The target is an LGFP repeat-containing protein from Cellulosimicrobium, possibly a single domain of it.

Target sequence: ACAQRFERGTLTYRPGTPTVYVIGALHTAWQKEGAESGAFGFPTGAERRSGSHTLQDFERGVLVFTPQATVLRLRTEIAQAWRTNQARLGFPLADEVRVGTDRSQRFERGSVVVRANGSVVISAP

Starting minibinder sequence: SAAFEKFGVTFERILELFDEEMDRQIDNGLTEESRRDLQELADALAAIKAGVQGLVTYSEEEMAAKIRRFLAVLARMQQ

In silico complex, binder last:
């Protein structure tokens, strides 16, 4: 895939397919992560609205633009867990934190923890 | 190339025009209409760039058509 960068956005594409662009606050956050060469990789879909949030899926995560005009990062296993448990968990409240050797992220109605051995624990109603 | 000269633009100018319009749409709040329009403009730009990069080989007439489409979409968005 190819990219054309601008100050406030990046277009990604393959010849013969529709572009997928990253713009605005999501673009700023994505660039800080190293853009297509970084932790999240290429976008895999257009921005989508979900209630008061705007989301964009990437190869290795999801970026979430909140009603408070902040961007939160859902990475790898946590992003995967969230995609299938969004109704239970709600939206993320903060970026993940390290707790010992674990990665932990809080959501409106629960949490997701990724253990050092790779197991994923979802705590939600 | 002859296609770019026909319209009095360079590829660099095409990039500037897109950047300016994207900035305007972001500043105006990225409505559903804005997103649809930006998608169309972005696709048009990508087609031109693919030819400039040599990823696709266009005739001069084909490249001119890509440039015309970009400019037409842009003009519509600025109405």
């Amino acid at each position: 895939a190819c990219a054309q960068r601008f100050e406030r956005g990046t277009l990604t594409y393959r010849p013969g397919t529709p572009t997928v662009y990253v713009i605005g606050a999501l673009h700023t956050a994505w660039q800080k992560e190293g853009a297509e060469s970084g932790a999240f990789g290429f976008p895999t879909g257009a921005e989508r609205r979900s209630g008061s949030h705007t989301l964009q899926d990437f190869e290795r995560g999801v970026l979430v633009f909140t009603p408070q005009a902040t961007v939160l990062r859902l990475r790898t296993e946590i992003a995967q867990a969230w995609r299938t448990n969004q109704a239970r968990l709600g939206f993320p409240l903060a970026d993940e934190v390290r707790v010992g050797t674990d990665r932990s992220q809080r959501f409106e109605r629960g949490s997701v923890v990724v253990r050092a051995n790779g197991s994923v624990v979802i705590s939600a109603p | 190339s002859a296609a770019f000269e026909k319209f009095g633009v360079t590829f660099e100018r095409i990039l500037e025009l897109f950047d300016e319009e994207m900035d305007r749409q972001i500043d105006n709040g990225l409505t559903e209409e804005s997103r649809r329009d930006l998608q169309e403009l972005a696709d048009a730009l990508a087609a031109i760039k693919a030819g400039v990069q040599g990823l696709v080989t266009y005739s001069e007439e084909e490249m001119a058509a890509k440039i015309r489409r970009f400019l037409a979409v842009l003009a519509r968005m600025q109405q």

All structures and binding effects described here are computed predictions, not measurements.

## Variant 1

Leu15Val + Leu30Trp + Arg35Val is predicted to weaken binding greatly against the starting design, the first reference. Originally, binder Leu15 rests on target Gln4 and Phe6, Leu30 on target Ile23, and Arg35 forms a salt bridge with target Glu47 and a backbone hydrogen bond with target Tyr21. Valine cannot form that bridge, but the variant has no reliable modelled arrangement, so the cause stays open.

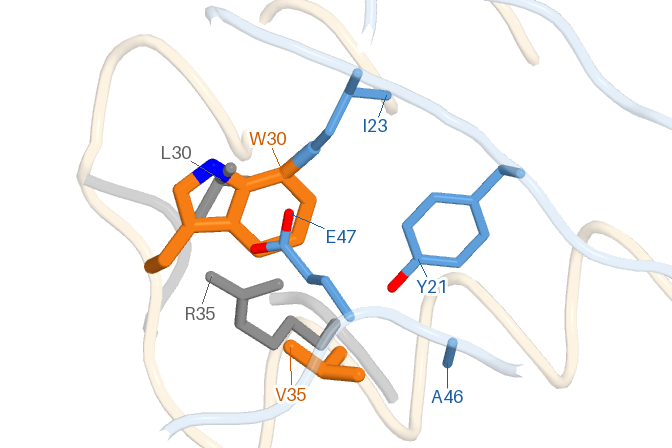
Arg35Val and Leu30Trp near target Tyr21, Ile23 and Glu47, with old side chains gray, new ones orange and target residues blue. Here and below, any dashes link polar atoms that lie close in one sampled model; a bond that most other predictions lack is treated as absent in the text.

## Variant 2

Asp43Phe comes out far behind in the prediction. Asp43, on the binder's third helix, hydrogen-bonds to target Thr19, including its backbone. No credible complex emerges with phenylalanine, whose bulky, nonpolar ring may fit poorly against this loop.

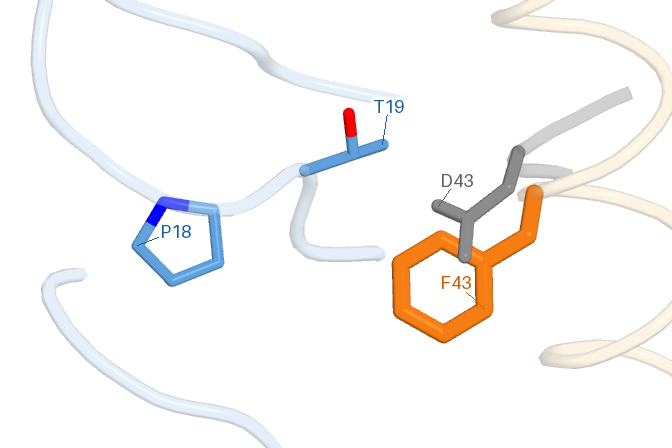
Asp43Phe beside target Pro18 and Thr19.

## Variant 3

With Phe18Tyr + Ala46Trp, predicted binding is much weaker. Tyrosine keeps the phenylalanine's contacts with target Phe6 and Leu11, while tryptophan extends beyond target Tyr13 to Cys2, Leu11 and Thr19. However, binder Lys49 and Gln53 lose their contacts with target Tyr13. The large ring may crowd its neighbors, though the added tyrosine hydroxyl could also be costly.

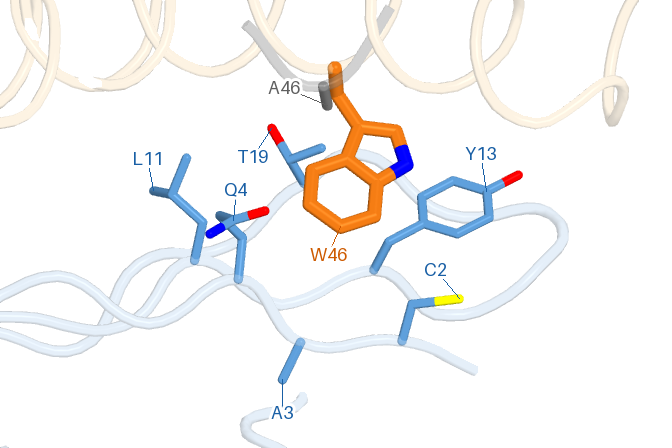
Ala46Trp among target Cys2, Leu11, Tyr13 and Thr19.

## Variant 4

Leu15Lys + Phe18Glu + Lys49Glu is predicted to destabilize the complex severely. It puts charges on two second-helix positions that cover target Phe6, and reverses the charge of binder Lys49, which contacts target Gln4 and Tyr13. Burying charge against a nonpolar surface is a plausible penalty, but the modelled placement is too uncertain to confirm it.

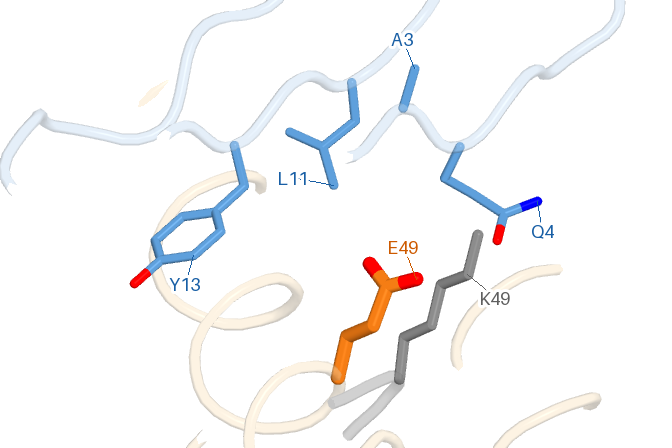
Lys49Glu near target Gln4, Leu11 and Tyr13.

## Variant 5

Asp23Ser is predicted to strengthen binding and becomes the reference. This second-helix aspartate forms a salt bridge with target Arg8, which serine only grazes. Binder Asp19 gains a hydrogen bond to the backbone of target Glu7, and Ile26 reaches target Ile23; binder Met22 loses target Phe6, and Arg35 its bond to target Tyr21. Since binder Asp27 also pairs with Arg8 in the starting design, one acidic partner may suffice, leaving the helix freer to settle.

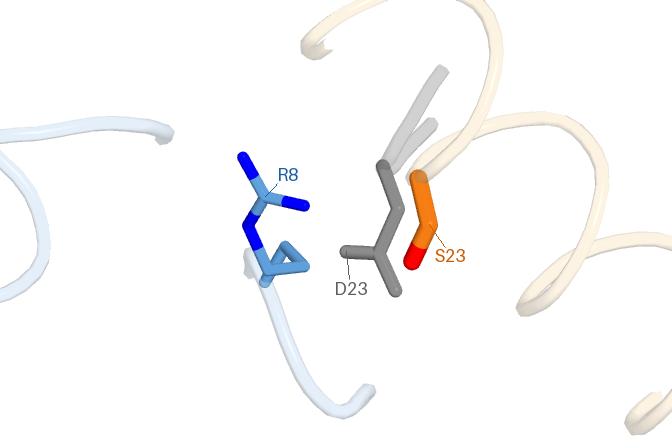
Asp23Ser beside target Arg8.

## Variant 6

Asp19Gly + Met22Val + Ala46His falls far behind in the prediction. In the reference, binder Asp19 contacts target Phe6 and Glu7, Met22 lies on target Gly9 and Ile23, and Ala46 meets target Tyr13. The variant cannot be placed dependably. Glycine and valine both shorten the side chain and favor helices less, while histidine adds bulk; any could contribute.

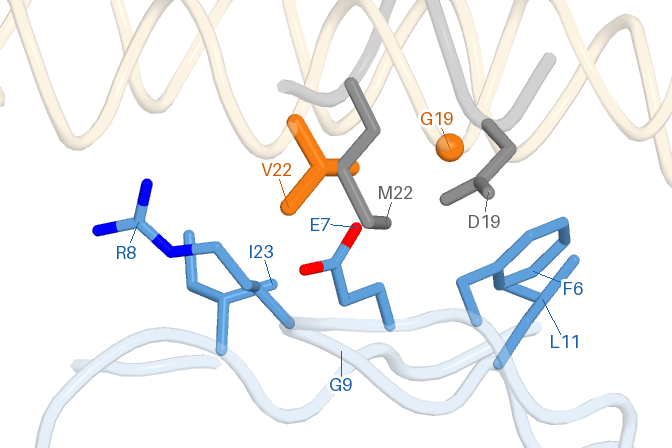
Met22Val and Asp19Gly facing target Phe6, Glu7, Gly9 and Ile23.

## Variant 7

For Met22Leu + Leu45Asp, predicted binding is far weaker. Leucine only brushes target Gly9 and Ile23, where methionine was well seated, and aspartate gives up binder Leu45's packing on target Phe6. Binder Arg35 and Lys49 also lose contacts. A carboxylate beside target Phe6 and Leu11 looks unfavorable, although branched leucine may also lack methionine's flexible reach.

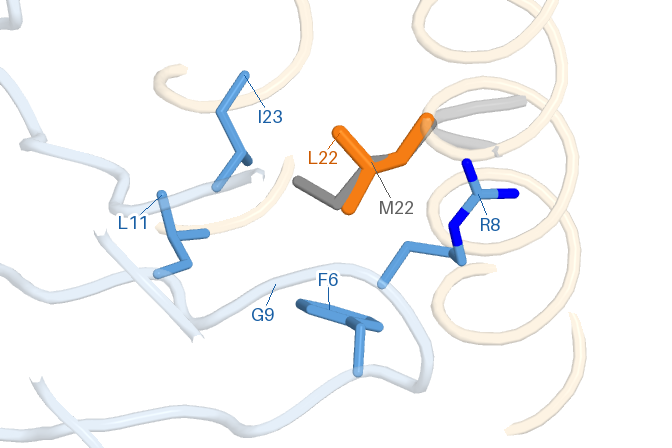
Met22Leu near target Phe6, Arg8, Gly9 and Ile23.

## Variant 8

Leu15Phe + Leu30Gln + Leu55Val is predicted to destabilize the complex considerably. Phenylalanine retains target Gln4 and Phe6, and glutamine trades packing on target Ile23 for a hydrogen bond to Tyr21. Valine, in the loop after the third helix, loses leucine's hold on target Pro15, and binder Gln53 loses its bond to target Tyr13. The new polar contact apparently cannot offset the other changes.

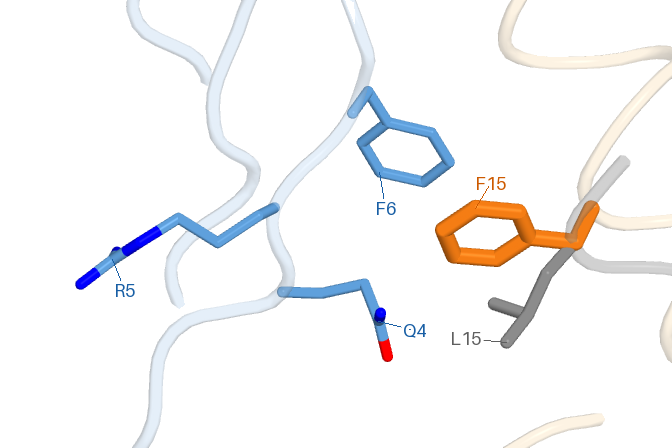
Leu15Phe beside target Gln4, Arg5 and Phe6.

## Variant 9

Leu15Val + Arg35Lys + Gln39Ile weakens predicted binding sharply. Valine shortens the side chain over target Phe6, lysine keeps the charge facing target Glu47 but changes its geometry, and isoleucine cannot reproduce glutamine's side-chain hydrogen bonding to target Thr19. Without a trustworthy model of the complex, these effects cannot be separated.

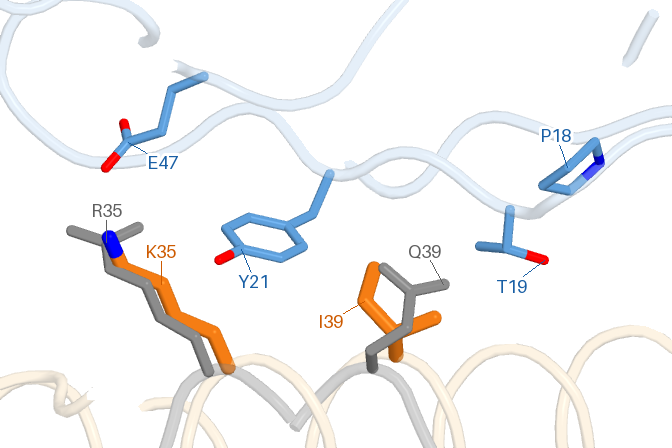
Gln39Ile and Arg35Lys near target Thr19, Tyr21 and Glu47.

## Variant 10

Leu15Asn + Lys49Leu comes out ahead in the prediction and is carried forward. Asparagine keeps target Phe6 but loses Gln4. Leucine, on the third helix, gives up lysine's hydrogen bonds to target Ala3 and Gln4 yet still packs against Gln4 and Tyr13. This site may value hydrocarbon contact over charge, though neither mutation is tested alone.

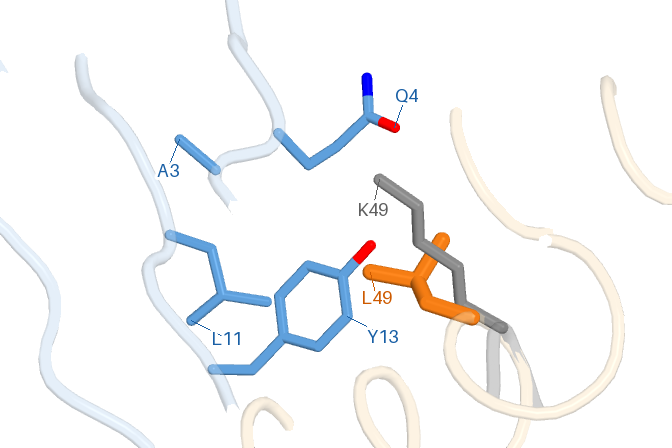
Lys49Leu among target Ala3, Gln4, Leu11 and Tyr13.

## Variant 11

Asn15Ala + Leu55Val + Val56Ile is predicted to bind much more weakly than the new reference. Alanine scarcely reaches target Phe6. Binder Leu55 spans target Cys2, Tyr13 and Pro15, whereas valine keeps only Pro15, and isoleucine loses binder Val56's contact with that proline. Thinner coverage at both sites probably explains the decline.

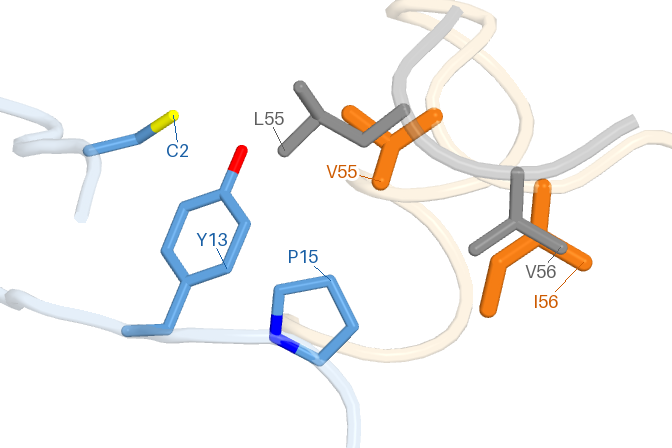
Leu55Val and Val56Ile near target Cys2, Tyr13 and Pro15.

## Variant 12

Thr10Ser leaves predicted binding essentially unchanged and is not kept. Neither side chain at this binder loop position makes lasting contact with the target, so removing a methyl group presumably matters little.

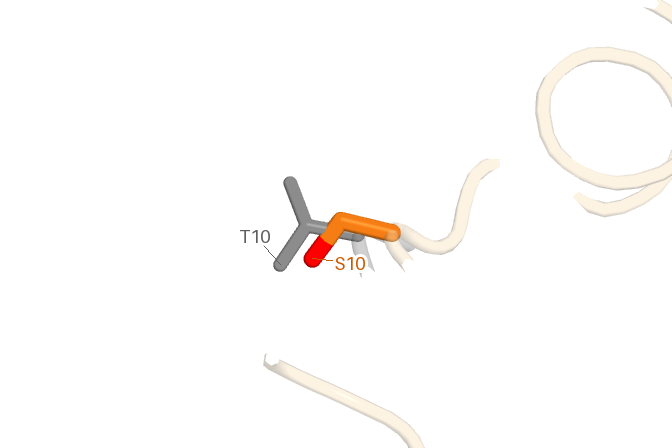
Thr10Ser, with no target residue close enough to be drawn.

## Variant 13

Ala42Met + Leu49Ala is predicted to weaken binding. Methionine packs against target Leu11 and Tyr21, which binder Ala42 hardly reaches, but the new Ala49 keeps only target Tyr13, losing Gln4. Despite gains at binder Asn15 and Phe18, Met22 loses target Ile23 and Arg35 loses its salt bridge to target Glu47. Filling one gap may shift the binder at the expense of other contacts.

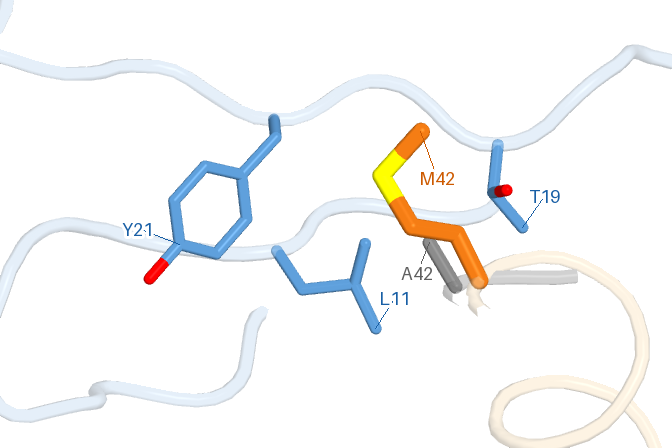
Ala42Met beside target Leu11, Thr19 and Tyr21.

## Variant 14

Asn15Leu + Ala50Met + Gln53Glu is predicted to stabilize the complex and becomes the reference. The restored leucine regains target Gln4 alongside Phe6. On the third helix, methionine covers target Tyr13 and Pro15 and glutamate leans on Tyr13, where their predecessors made only glancing contact. This broader packing appears to outweigh the loss of binder Asp43's hydrogen bonds to target Thr19 and one of Gln39's. That tolerated loss suggests Asp43Phe suffered more from its ring than from missing bonds.

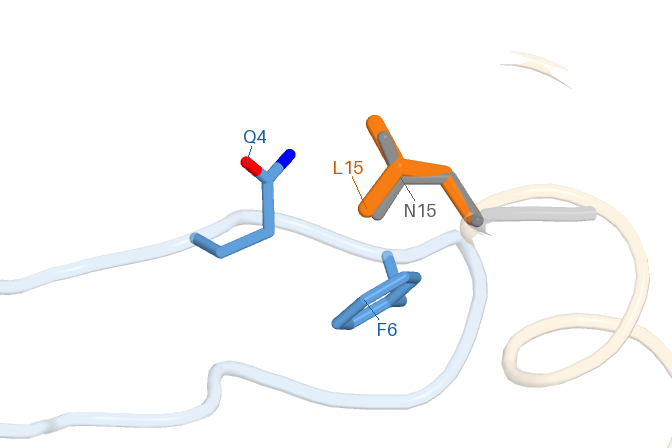
Asn15Leu beside target Gln4 and Phe6.

## Variant 15

Ile26Ala comes out behind in the prediction. This second-helix isoleucine lies against target Arg8 and Ile23, while alanine retains only a faint touch on Ile23. Binder Met22 picks up target Gly9, apparently too little to replace the lost nonpolar surface.

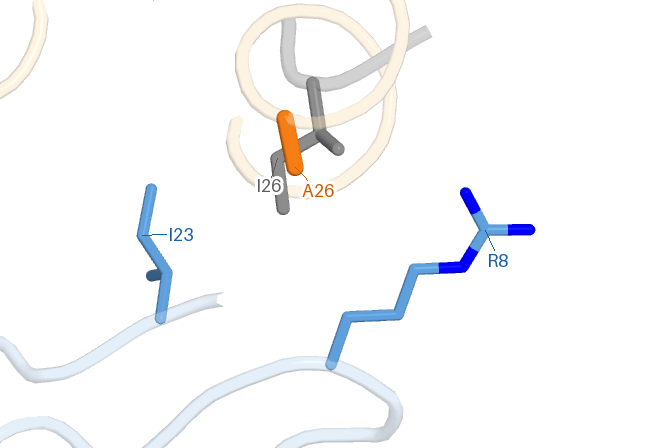
Ile26Ala facing target Arg8 and Ile23.

## Variant 16

With Gln39Leu, predicted binding stays about level, and the reference stands. Glutamine's hydrogen bond to the backbone of target Thr19 gives way to leucine packing on target Tyr21 and Ala46, while binder Arg35 regains its backbone bond to target Tyr21. The exchange seems roughly even.

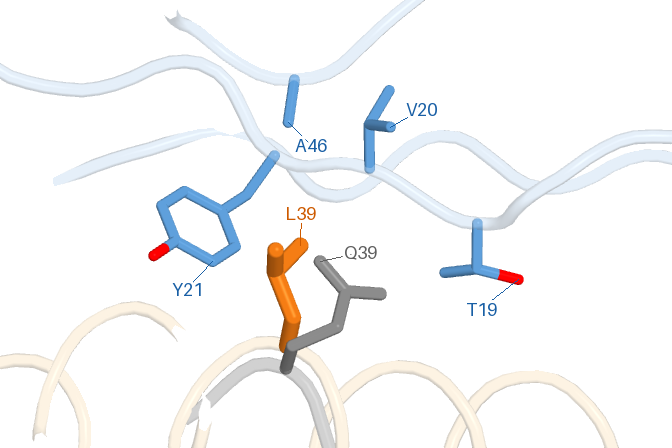
Gln39Leu near target Thr19, Tyr21 and Ala46.

## What the predictions favor

The best design is variant 14, which differs from the start by Asp23Ser + Lys49Leu + Ala50Met + Gln53Glu. Its interface is confidently modelled, and its predicted binding is far stronger than the starting design's.

Final sequence: SAAFEKFGVTFERILELFDEEMSRQIDNGLTEESRRDLQELADALAAILMGVEGLVTYSEEEMAAKIRRFLAVLARMQQ

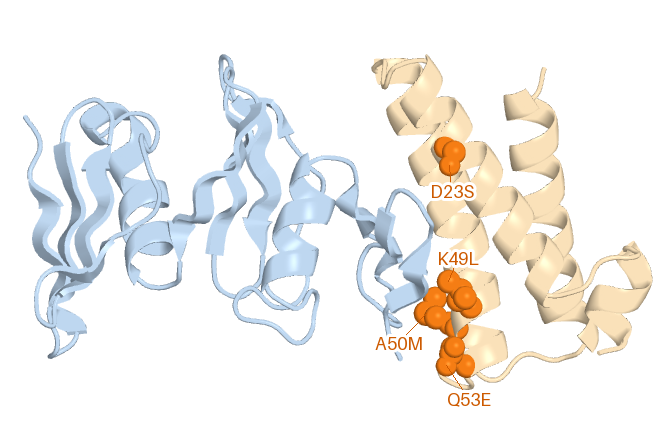
The final complex, with the target pale blue, the binder pale orange and side chains that differ from the start as orange spheres.

The predictions favor broad, mostly nonpolar coverage of this target. Binder Leu15, Phe18 and Leu45 cover target Phe6, Met22 and Ile26 lie against target Arg8 and Ile23, and Leu38 meets target Tyr21. Binder Leu49, Met50, Glu53 and Leu55 gather around target Tyr13, with Met50 and Leu55 also reaching Pro15. Side chains of leucine or methionine length appear to suit these patches, though mostly on evidence from combined mutations.

Polar contacts are favored selectively. Binder Asp27 pairs with target Arg8, Arg35 with target Glu47, and Asp19 with the backbone of target Glu7. Binder position 23 does better with serine than aspartate, and position 39 accepts glutamine or leucine.

The clearest things to avoid are phenylalanine at binder position 43 and alanine at 26. Less certainly, the predictions disfavor charges at 15, 18 and 45, large rings at 46, and shortening Leu55.